Target, a leucine-rich repeat domain-containing protein from Cyanophyceae (possibly a single domain of it): MARDEAYREAEQRIEAARQAGATELDLSGMELTEVPEAIAALTQLQGLYLSFNKLTARPEAIASLTQLQELDLSGNQLTKNERRIPPPAARGGGQGAAATNHRSLDSRYTS

Starting design, an 89-residue minibinder: GPELLYELDNLFMIRDGVEYKIIHKAFKDGDGVVHDFYIFNKNGELVLILKLAFPPTDEEMTYLDADKIEDLFQQIFGDNTEVYEVELQ

Modelled complex:
């Protein structure tokens, strides 16, 4: 599926959600590289599911969705300070759960 | 269901001068890892659940320290986002 086709299908789902007054929108698994700007009109959206796409950075349009209570960005390509990483199927180095923590303060002050 | 790998409650996010407490849970789900971030305001109210999952080929994403979480949160919430953890000296 070409990126332009994915973008246009997402726009159609966004418009349907707008017409329905939906508070949740699922755009998962659509091979999106960006989220259509039209999503910014869904200011009442409480759940946005974008898992298993090809997003590399925060879509500017979702910054206006101040009512969100759940956001799923699983399975995307989000990295800030690295060159473009390979697709999710690419190899990675492993550290496991072993702590390299230099961060340990009194947790009794957690709110 | 997914197997809990670790849970940390010593994280905080500052965005636009506002501090939030974060509870971070990491689960093994199949061959991959799922990270759930529960973000609470200063009144202890849950304001956002953020979910991120990574394939097993991204082994560096199994354990997310505060620096990696800050990088991810800046990608998601903007460069005005800071993440830190509380630790004992």
């Amino acid at each position: 599926m070409a990126r332009d086709e994915a973008y246009r299908e997402a726009e159609q789902r966004i418009e349907a959600a707008r017409q329905a007054g939906a508070t949740e929108l699922d755009l998962s698994g659509m091979e999106l590289t960006e989220v259509p700007e039209a999503i910014a009109a869904l200011t009442q959206l409480q759940g946005l599911y974008l898992s298993f796409n090809k997003l590399t950075a925060r879509p500017e349009a979702i910054a206006s969705l101040t009512q969100l209570q759940e956001l799923d960005l699983s399975g995307n390509q989000l990295t800030k300070n690295e060159r473009r990483i390979p697709p999710p199927a690419a190899r990675g180095g492993g550290q496991g759960a072993a702590a390299t923590n230099h961060r340990s303060l009194d947790s009794r002050y957690t709110s | 269901g997914p197997e809990l790998l670790y849970e940390l409650d010593n994280l905080f996010m500052i965005r636009d001068g506002v501090e939030y407490k974060i509870i971070h849970k990491a689960f093994k789900d199949g061959d991959g890892v799922v990270h759930d971030f529960y973000i609470f305001n200063k009144n202890g109210e849950l304001v956002l659940i953020l979910k991120l999952a990574f394939p097993p080929t991204d082994e560096e994403m199994t354990y997310l320290d505060a620096d990696k979480i800050e990088d991810l949160f800046q990608q998601i919430f903007g460069d005005n986002t800071e993440v830190y953890e509380v630790e004992l000296q």

The site centers on a short target strand, E70 to D72, and its flanking loops. Binder strand 5 runs alongside it, with backbone hydrogen bonds from I49 to target Q69 and L71, from K51 to target L71 and L73, and from A53 to target G75. Binder L48 rests against target L68, Q69 and E70, while binder L50, L52, L72 and I76 cover a hydrophobic patch of target L71, L73 and L78. Binder K51 also forms a salt bridge with target E70.

All structures and outcomes here come from computed models of the complex, not from measurements.

## Mutant 1: L88V

L88V ranks about level with the starting design, which remains the running best. Neither leucine nor valine makes lasting contact with the target from this loop near the binder's C terminus. The binder moves in the model, but the shorter side chain apparently has nothing to lose.

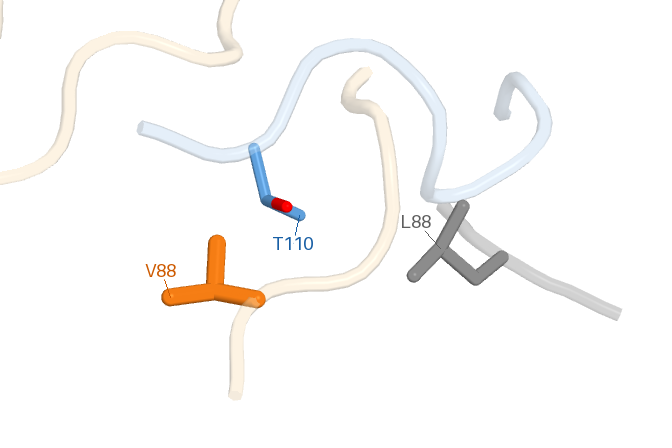
Binder L88V near target T110, with the old binder laid onto the new pose; the old side chain is gray, the new one orange and the target blue. Only one of the repeated predictions is pictured each time, with dashes for its possible hydrogen bonds; only those that persist from model to model count as bonds in the text.

## Mutant 2: E59K

The charge reversal E59K is computed to be neutral and is not kept. This binder loop residue stays off the target with either charge. The binder repositions and its K51 loses the salt bridge to target E70, which suggests that the bridge is dispensable in this setting.

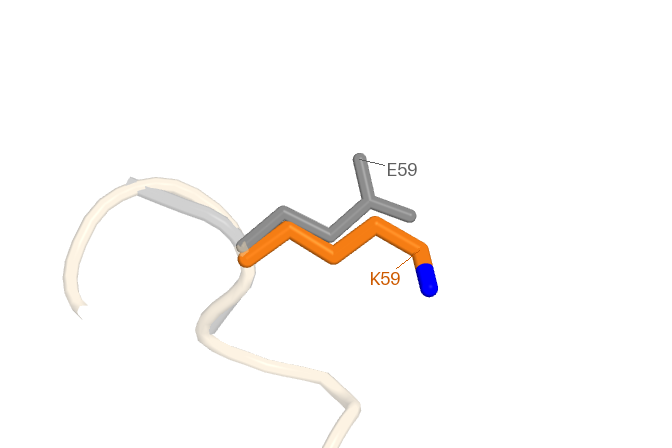
Binder E59K, with the old binder overlaid on the new pose and no target residue close enough to draw.

## Mutant 3: L88E

With L88E, predicted binding is essentially unchanged, and the starting design stays in place. The binder adopts a different pose, yet glutamate engages the target no more than leucine does. Position 88 thus appears to accept both hydrophobic and charged side chains.

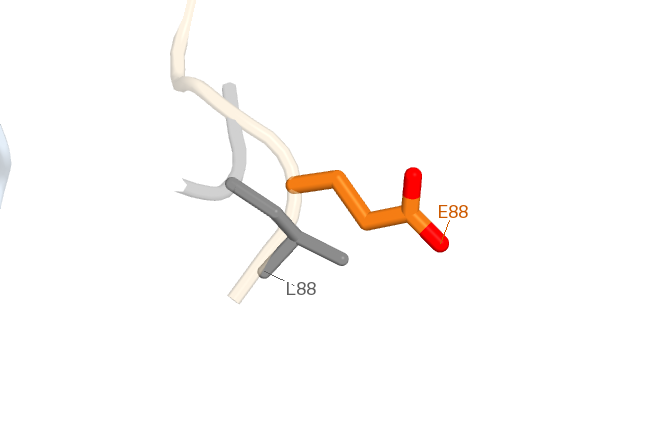
Binder L88E, with the old binder superposed on the new pose and no target residue in range.

## Mutant 4: V47L and L48S

V47L with L48S is expected to give a much weaker binder, and both are dropped. In the running best, binder V47 only grazes target L68 and Q69, whereas L48 sits against both and against target E70. The mutant cannot be placed reliably, so its contacts are unknown. A small, polar serine plausibly gives up the leucine's packing, but the effects of the two replacements cannot be separated.

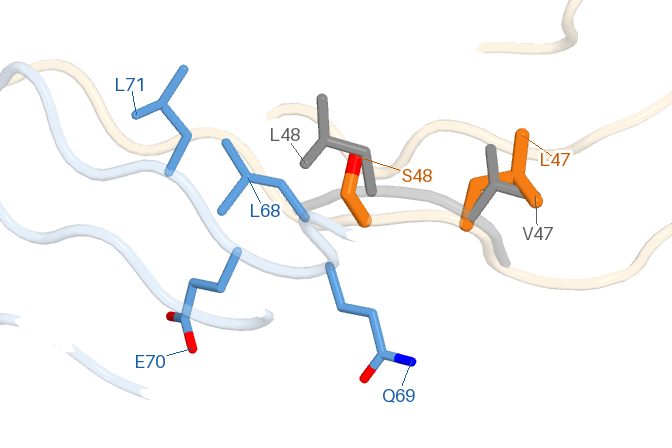
Binder V47L and L48S, laid onto the earlier design's pose beside target L68, Q69, E70 and L71.

## Mutant 5: L48V and E87Q

Combining L48V and E87Q produces a large predicted loss, so neither is retained. Beforehand, binder L48 lies against target L68 to E70, and binder E87 against target L105. Afterward, the model finds no dependable arrangement. Both mutants that shorten L48 fare badly, which suggests that leucine's reach matters, although each carries a second replacement.

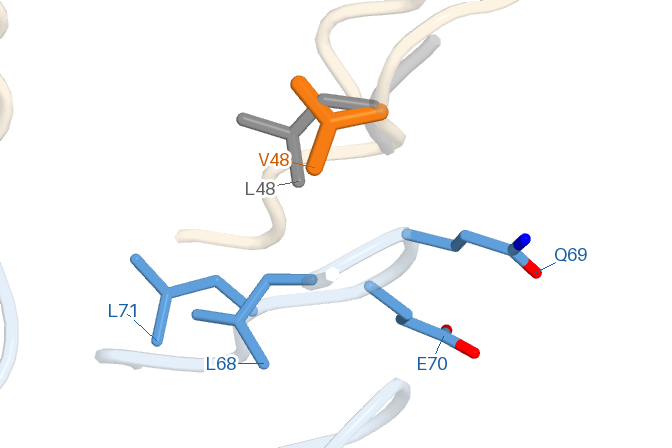
Binder L48V, placed on the earlier design's pose with target L68, Q69, E70 and L71.

## Mutant 6: D65L and F77Y

The mutant carrying D65L and F77Y ranks lower than the running best and is set aside. Binder D65, in a loop, has no consistent target partner, and F77, in helix 1, only brushes target R58. The replacements remove a charge and add a hydroxyl group, respectively. The resulting pose is uncertain, and the sparse original contacts do not explain the loss.

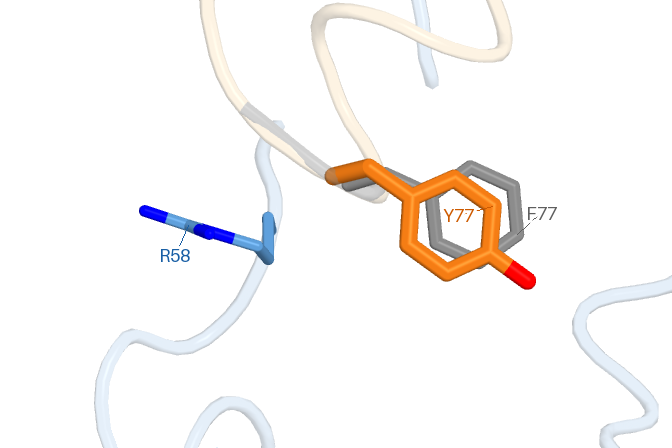
Binder F77Y, placed on the earlier design's pose next to target R58.

## Mutant 7: G32W

G32W yields a large predicted gain and becomes the running best. Glycine, in binder strand 4, has no side chain to offer the target, whereas tryptophan lies against target F52 and G75. Its broad ring suits an aromatic neighbor and the exposed backbone of a glycine, so the gain probably comes from newly buried surface. The binder also shifts and loses the salt bridge between its K51 and target E70, without canceling the benefit.

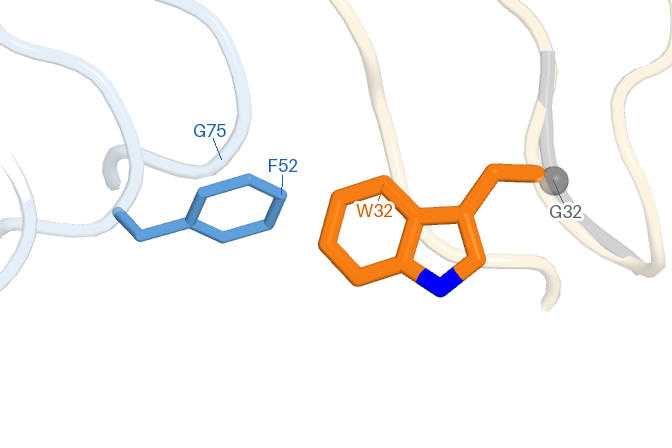
Binder G32W with target F52 and G75, the old binder overlaid on the new pose.

## Mutant 8: V34Y and I76V

Adding V34Y and I76V is computed to be favorable, and both are carried forward with G32W. In binder strand 4, Y34 lightly meets target F52 and S74, where valine has no persistent contact. In helix 1, the smaller V76 keeps isoleucine's contact with target L73 but gives up target L78. The binder resettles, and its K51 regains the salt bridge to target E70. The tyrosine's reach or the adjusted fit may help, but neither replacement can be credited alone.

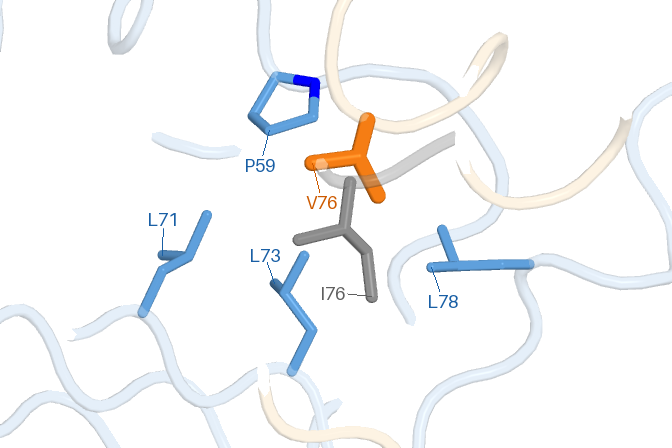
Binder I76V among target P59, L71, L73 and L78.

## Mutant 9: A53N

By the model, A53N makes the design far less likely to bind, and alanine is retained. Asparagine preserves this strand 5 position's contact with target S74 and its backbone bond to target G75, and even adds a hydrogen bond to the G75 backbone. However, the binder moves and its W32 comes away from G75. The larger, polar side chain may disturb the tryptophan's fit, at a cost that the added bond does not repay.

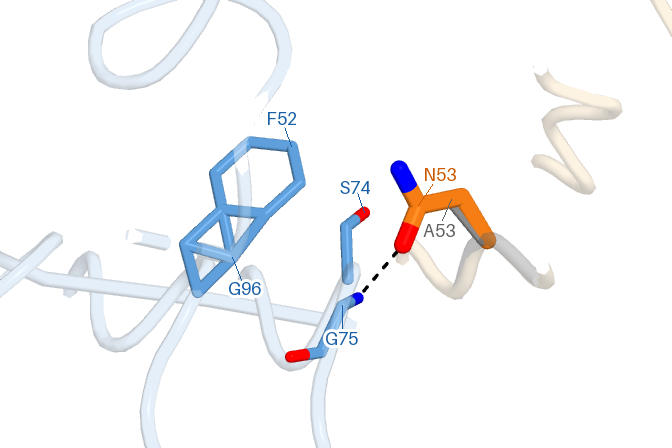
Binder A53N with target F52, S74, G75 and G96, the old binder superposed on the new pose.

## Mutant 10: E19W and D67V

Together, E19W and D67V are computed to be unfavorable and are not adopted. Binder position 19, in strand 3, stays out of the interface even as tryptophan. In helix 1, position 67 exchanges a marginal contact with target R103 for one with target Q95, while the repositioned binder gains a backbone hydrogen bond between its F77 and target R58. Removing an acid near R103 may contribute, but these contacts give no clear explanation.

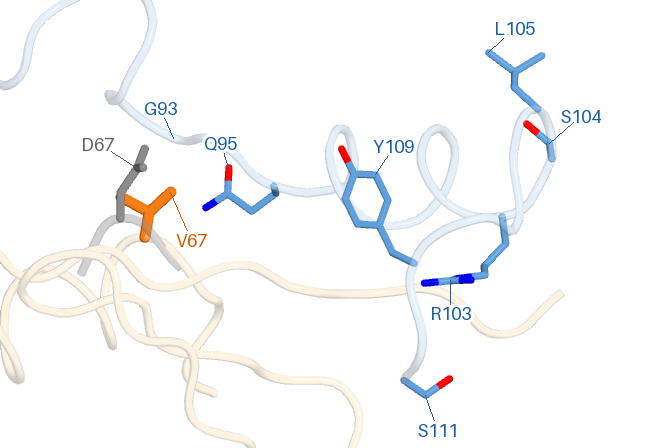
Binder D67V with nearby target residues, including G93, Q95, R103 and L105.

## Mutant 11: A66D

A66D brings no appreciable predicted change, so the running best stands. Although the binder's placement alters, neither alanine nor aspartate at this helix 1 position holds a target contact. The added charge seems to be tolerated because it lies outside the interface.

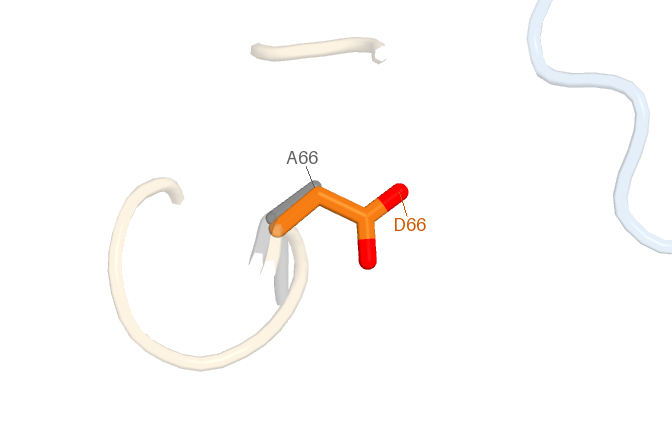
Binder A66D, with the old binder laid onto the new pose and no target residue near enough to show.

## Mutant 12: F54H

The F54H mutant is expected to be a weaker binder and is discarded. Binder F54, in strand 5, leans on target T79, a contact that histidine fails to maintain as the pose adjusts. The larger, nonpolar phenyl ring is probably a better match for the threonine's methyl group than the polar imidazole.

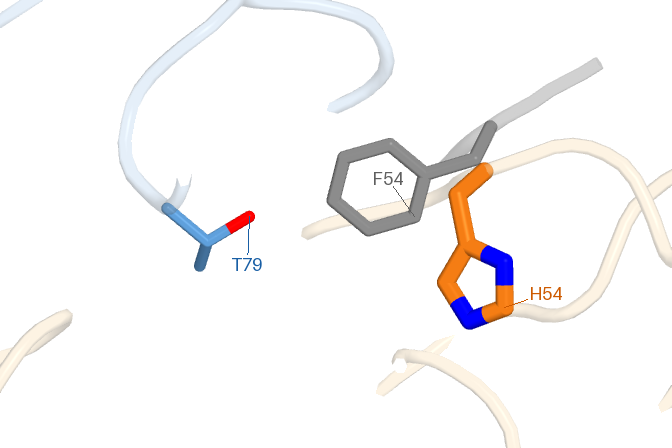
Binder F54H beside target T79.

## Mutant 13: K51R and A66P

The pair K51R and A66P ranks far lower than the running best and is not kept. Binder K51 lies along target E70 and D72, forms a salt bridge with E70, and bonds through its backbone to target L71, L73 and S74. In the shifted complex, arginine retains the backbone bonds and the D72 contact but loses both its packing and its salt bridge with E70. Its bulkier charged group may fit this site poorly. Binder P66 stays clear of the target, but proline could distort helix 1 in a way that aspartate does not, so the cause remains open.

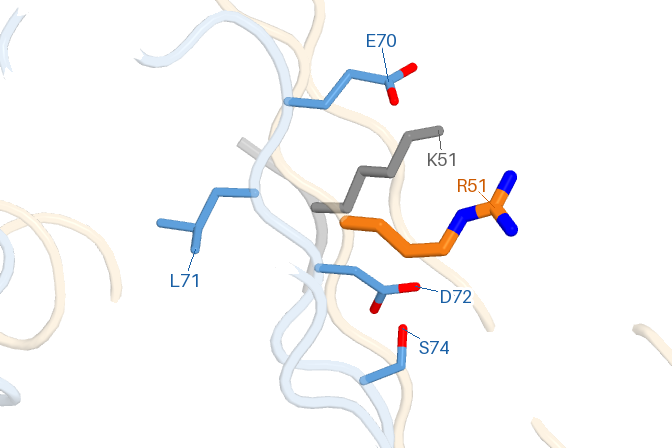
Binder K51R with target E70, L71, D72 and S74.

## Mutant 14: E82L

E82L leaves the ranking about where it is and is not carried forward. The binder moves, but neither glutamate nor leucine at this strand 6 position finds a stable target partner. Extra hydrophobic surface appears to offer little when nothing buries it.

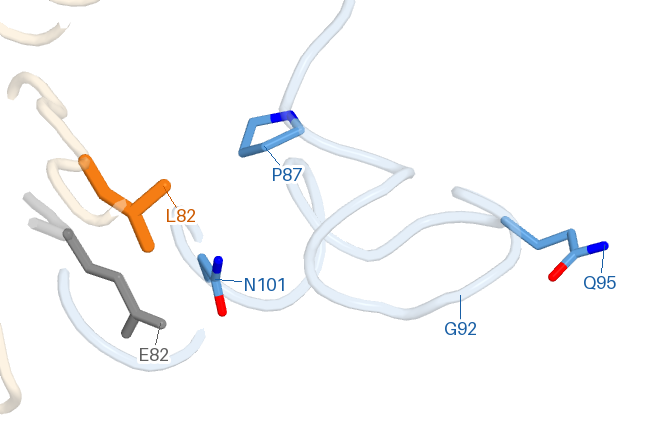
Binder E82L with target P87, G92, Q95 and N101.

## Mutant 15: Q74M

Q74M is about as likely to bind as the running best, by the model, and glutamine stays. The pose drifts, and this binder helix 1 residue has no regular target contact in either form. That probably explains why swapping an amide for a nonpolar thioether matters so little.

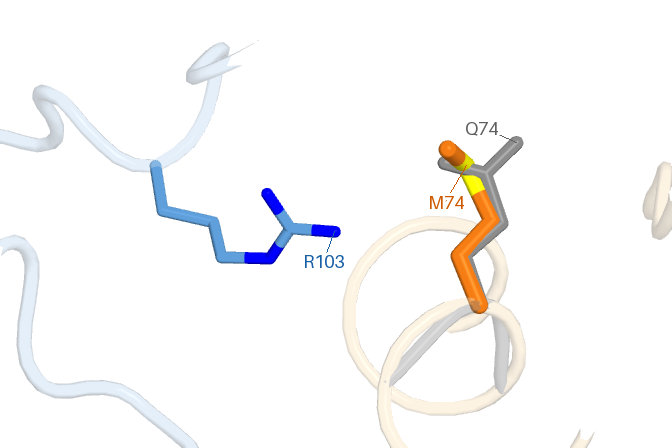
Binder Q74M near target R103, the old binder overlaid on the new pose.

## Mutant 16: K51E and E82L

A large predicted loss follows from K51E with E82L, and the running best is unchanged. Because E82L alone is neutral, K51E is the likely cause. The mutant has no trustworthy pose, but glutamate would put a negative charge where lysine meets the acidic target residues E70 and D72. Since other mutants lose the salt bridge without penalty, repulsion and lost side-chain packing are more plausible reasons than the missing bridge alone.

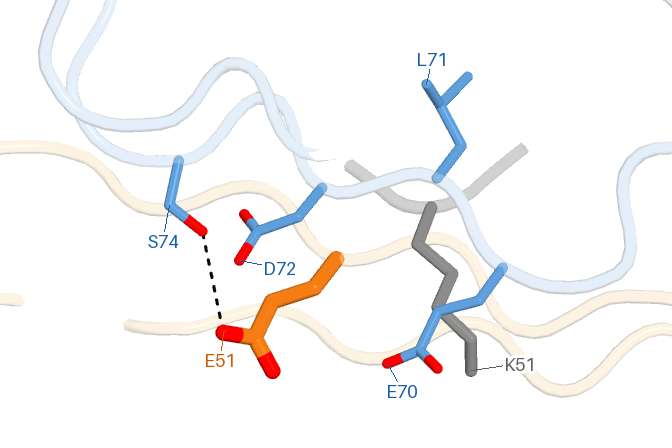
Binder K51E with target E70, L71, D72 and S74.

## Mutant 17: Y84Q

Y84Q is computed to make little difference and is not adopted. Binder Y84, in strand 6, rests on target G93, and that contact disappears with glutamine as the binder shifts. This aromatic contact therefore seems to contribute little.

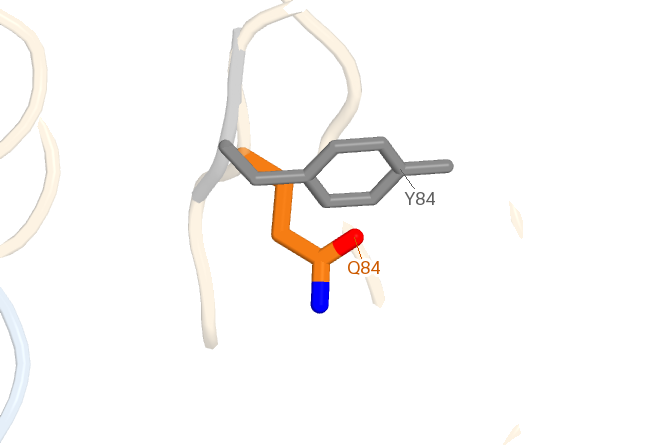
Binder Y84Q, with the old binder superposed on the new pose and no target residue within drawing range.

## The final design

The best design overall is mutant 8, which carries G32W, V34Y and I76V. It ranks far higher than the starting design, and its interface is predicted with confidence.

Final sequence: GPELLYELDNLFMIRDGVEYKIIHKAFKDGDWVYHDFYIFNKNGELVLILKLAFPPTDEEMTYLDADKIEDLFQQVFGDNTEVYEVELQ

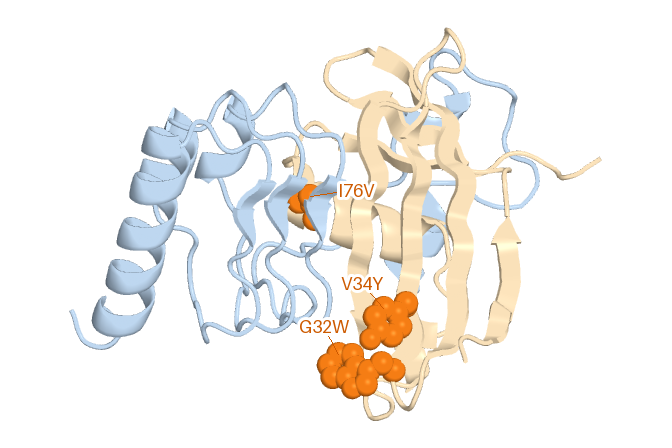
The whole final complex, with the target pale blue, the binder pale orange and the side chains changed by G32W, V34Y and I76V as orange spheres.

## What the target wants from a binder

The predictions favor a binder strand, here residues 48 to 54, that pairs its backbone with target Q69 to G75 and presents well-matched side chains. Binder L50 and L52, joined by V76 from the helix, supply nonpolar cover for target L71 and L73. Lysine is preferred at binder position 51, facing target E70 and D72, as are a small alanine at 53 and phenylalanine at 54. Leucine appears to suit position 48, although that evidence comes from double mutants.

The clearest predicted gain comes from a large aromatic residue at binder position 32, against target F52 and G75. Tyrosine at 34 and valine at 76 are favored as a pair. Around this core, binder M61 meets target T79, binder Q75 and E85 hydrogen-bond to target L78 and H102, respectively, and binder D79 forms a salt bridge with target R83, though none of these binder positions is varied.

The predictions argue against an acid at binder position 51, asparagine at 53 and histidine at 54. With less certainty, they also disfavor shortening L48, and they disfavor the pairs K51R with A66P, D65L with F77Y, and E19W with D67V without showing which member is responsible. Single replacements at binder positions 59, 66, 74, 82, 84 and 88 change little. Overall, the models favor keeping the paired strand intact and extending aromatic packing beside it.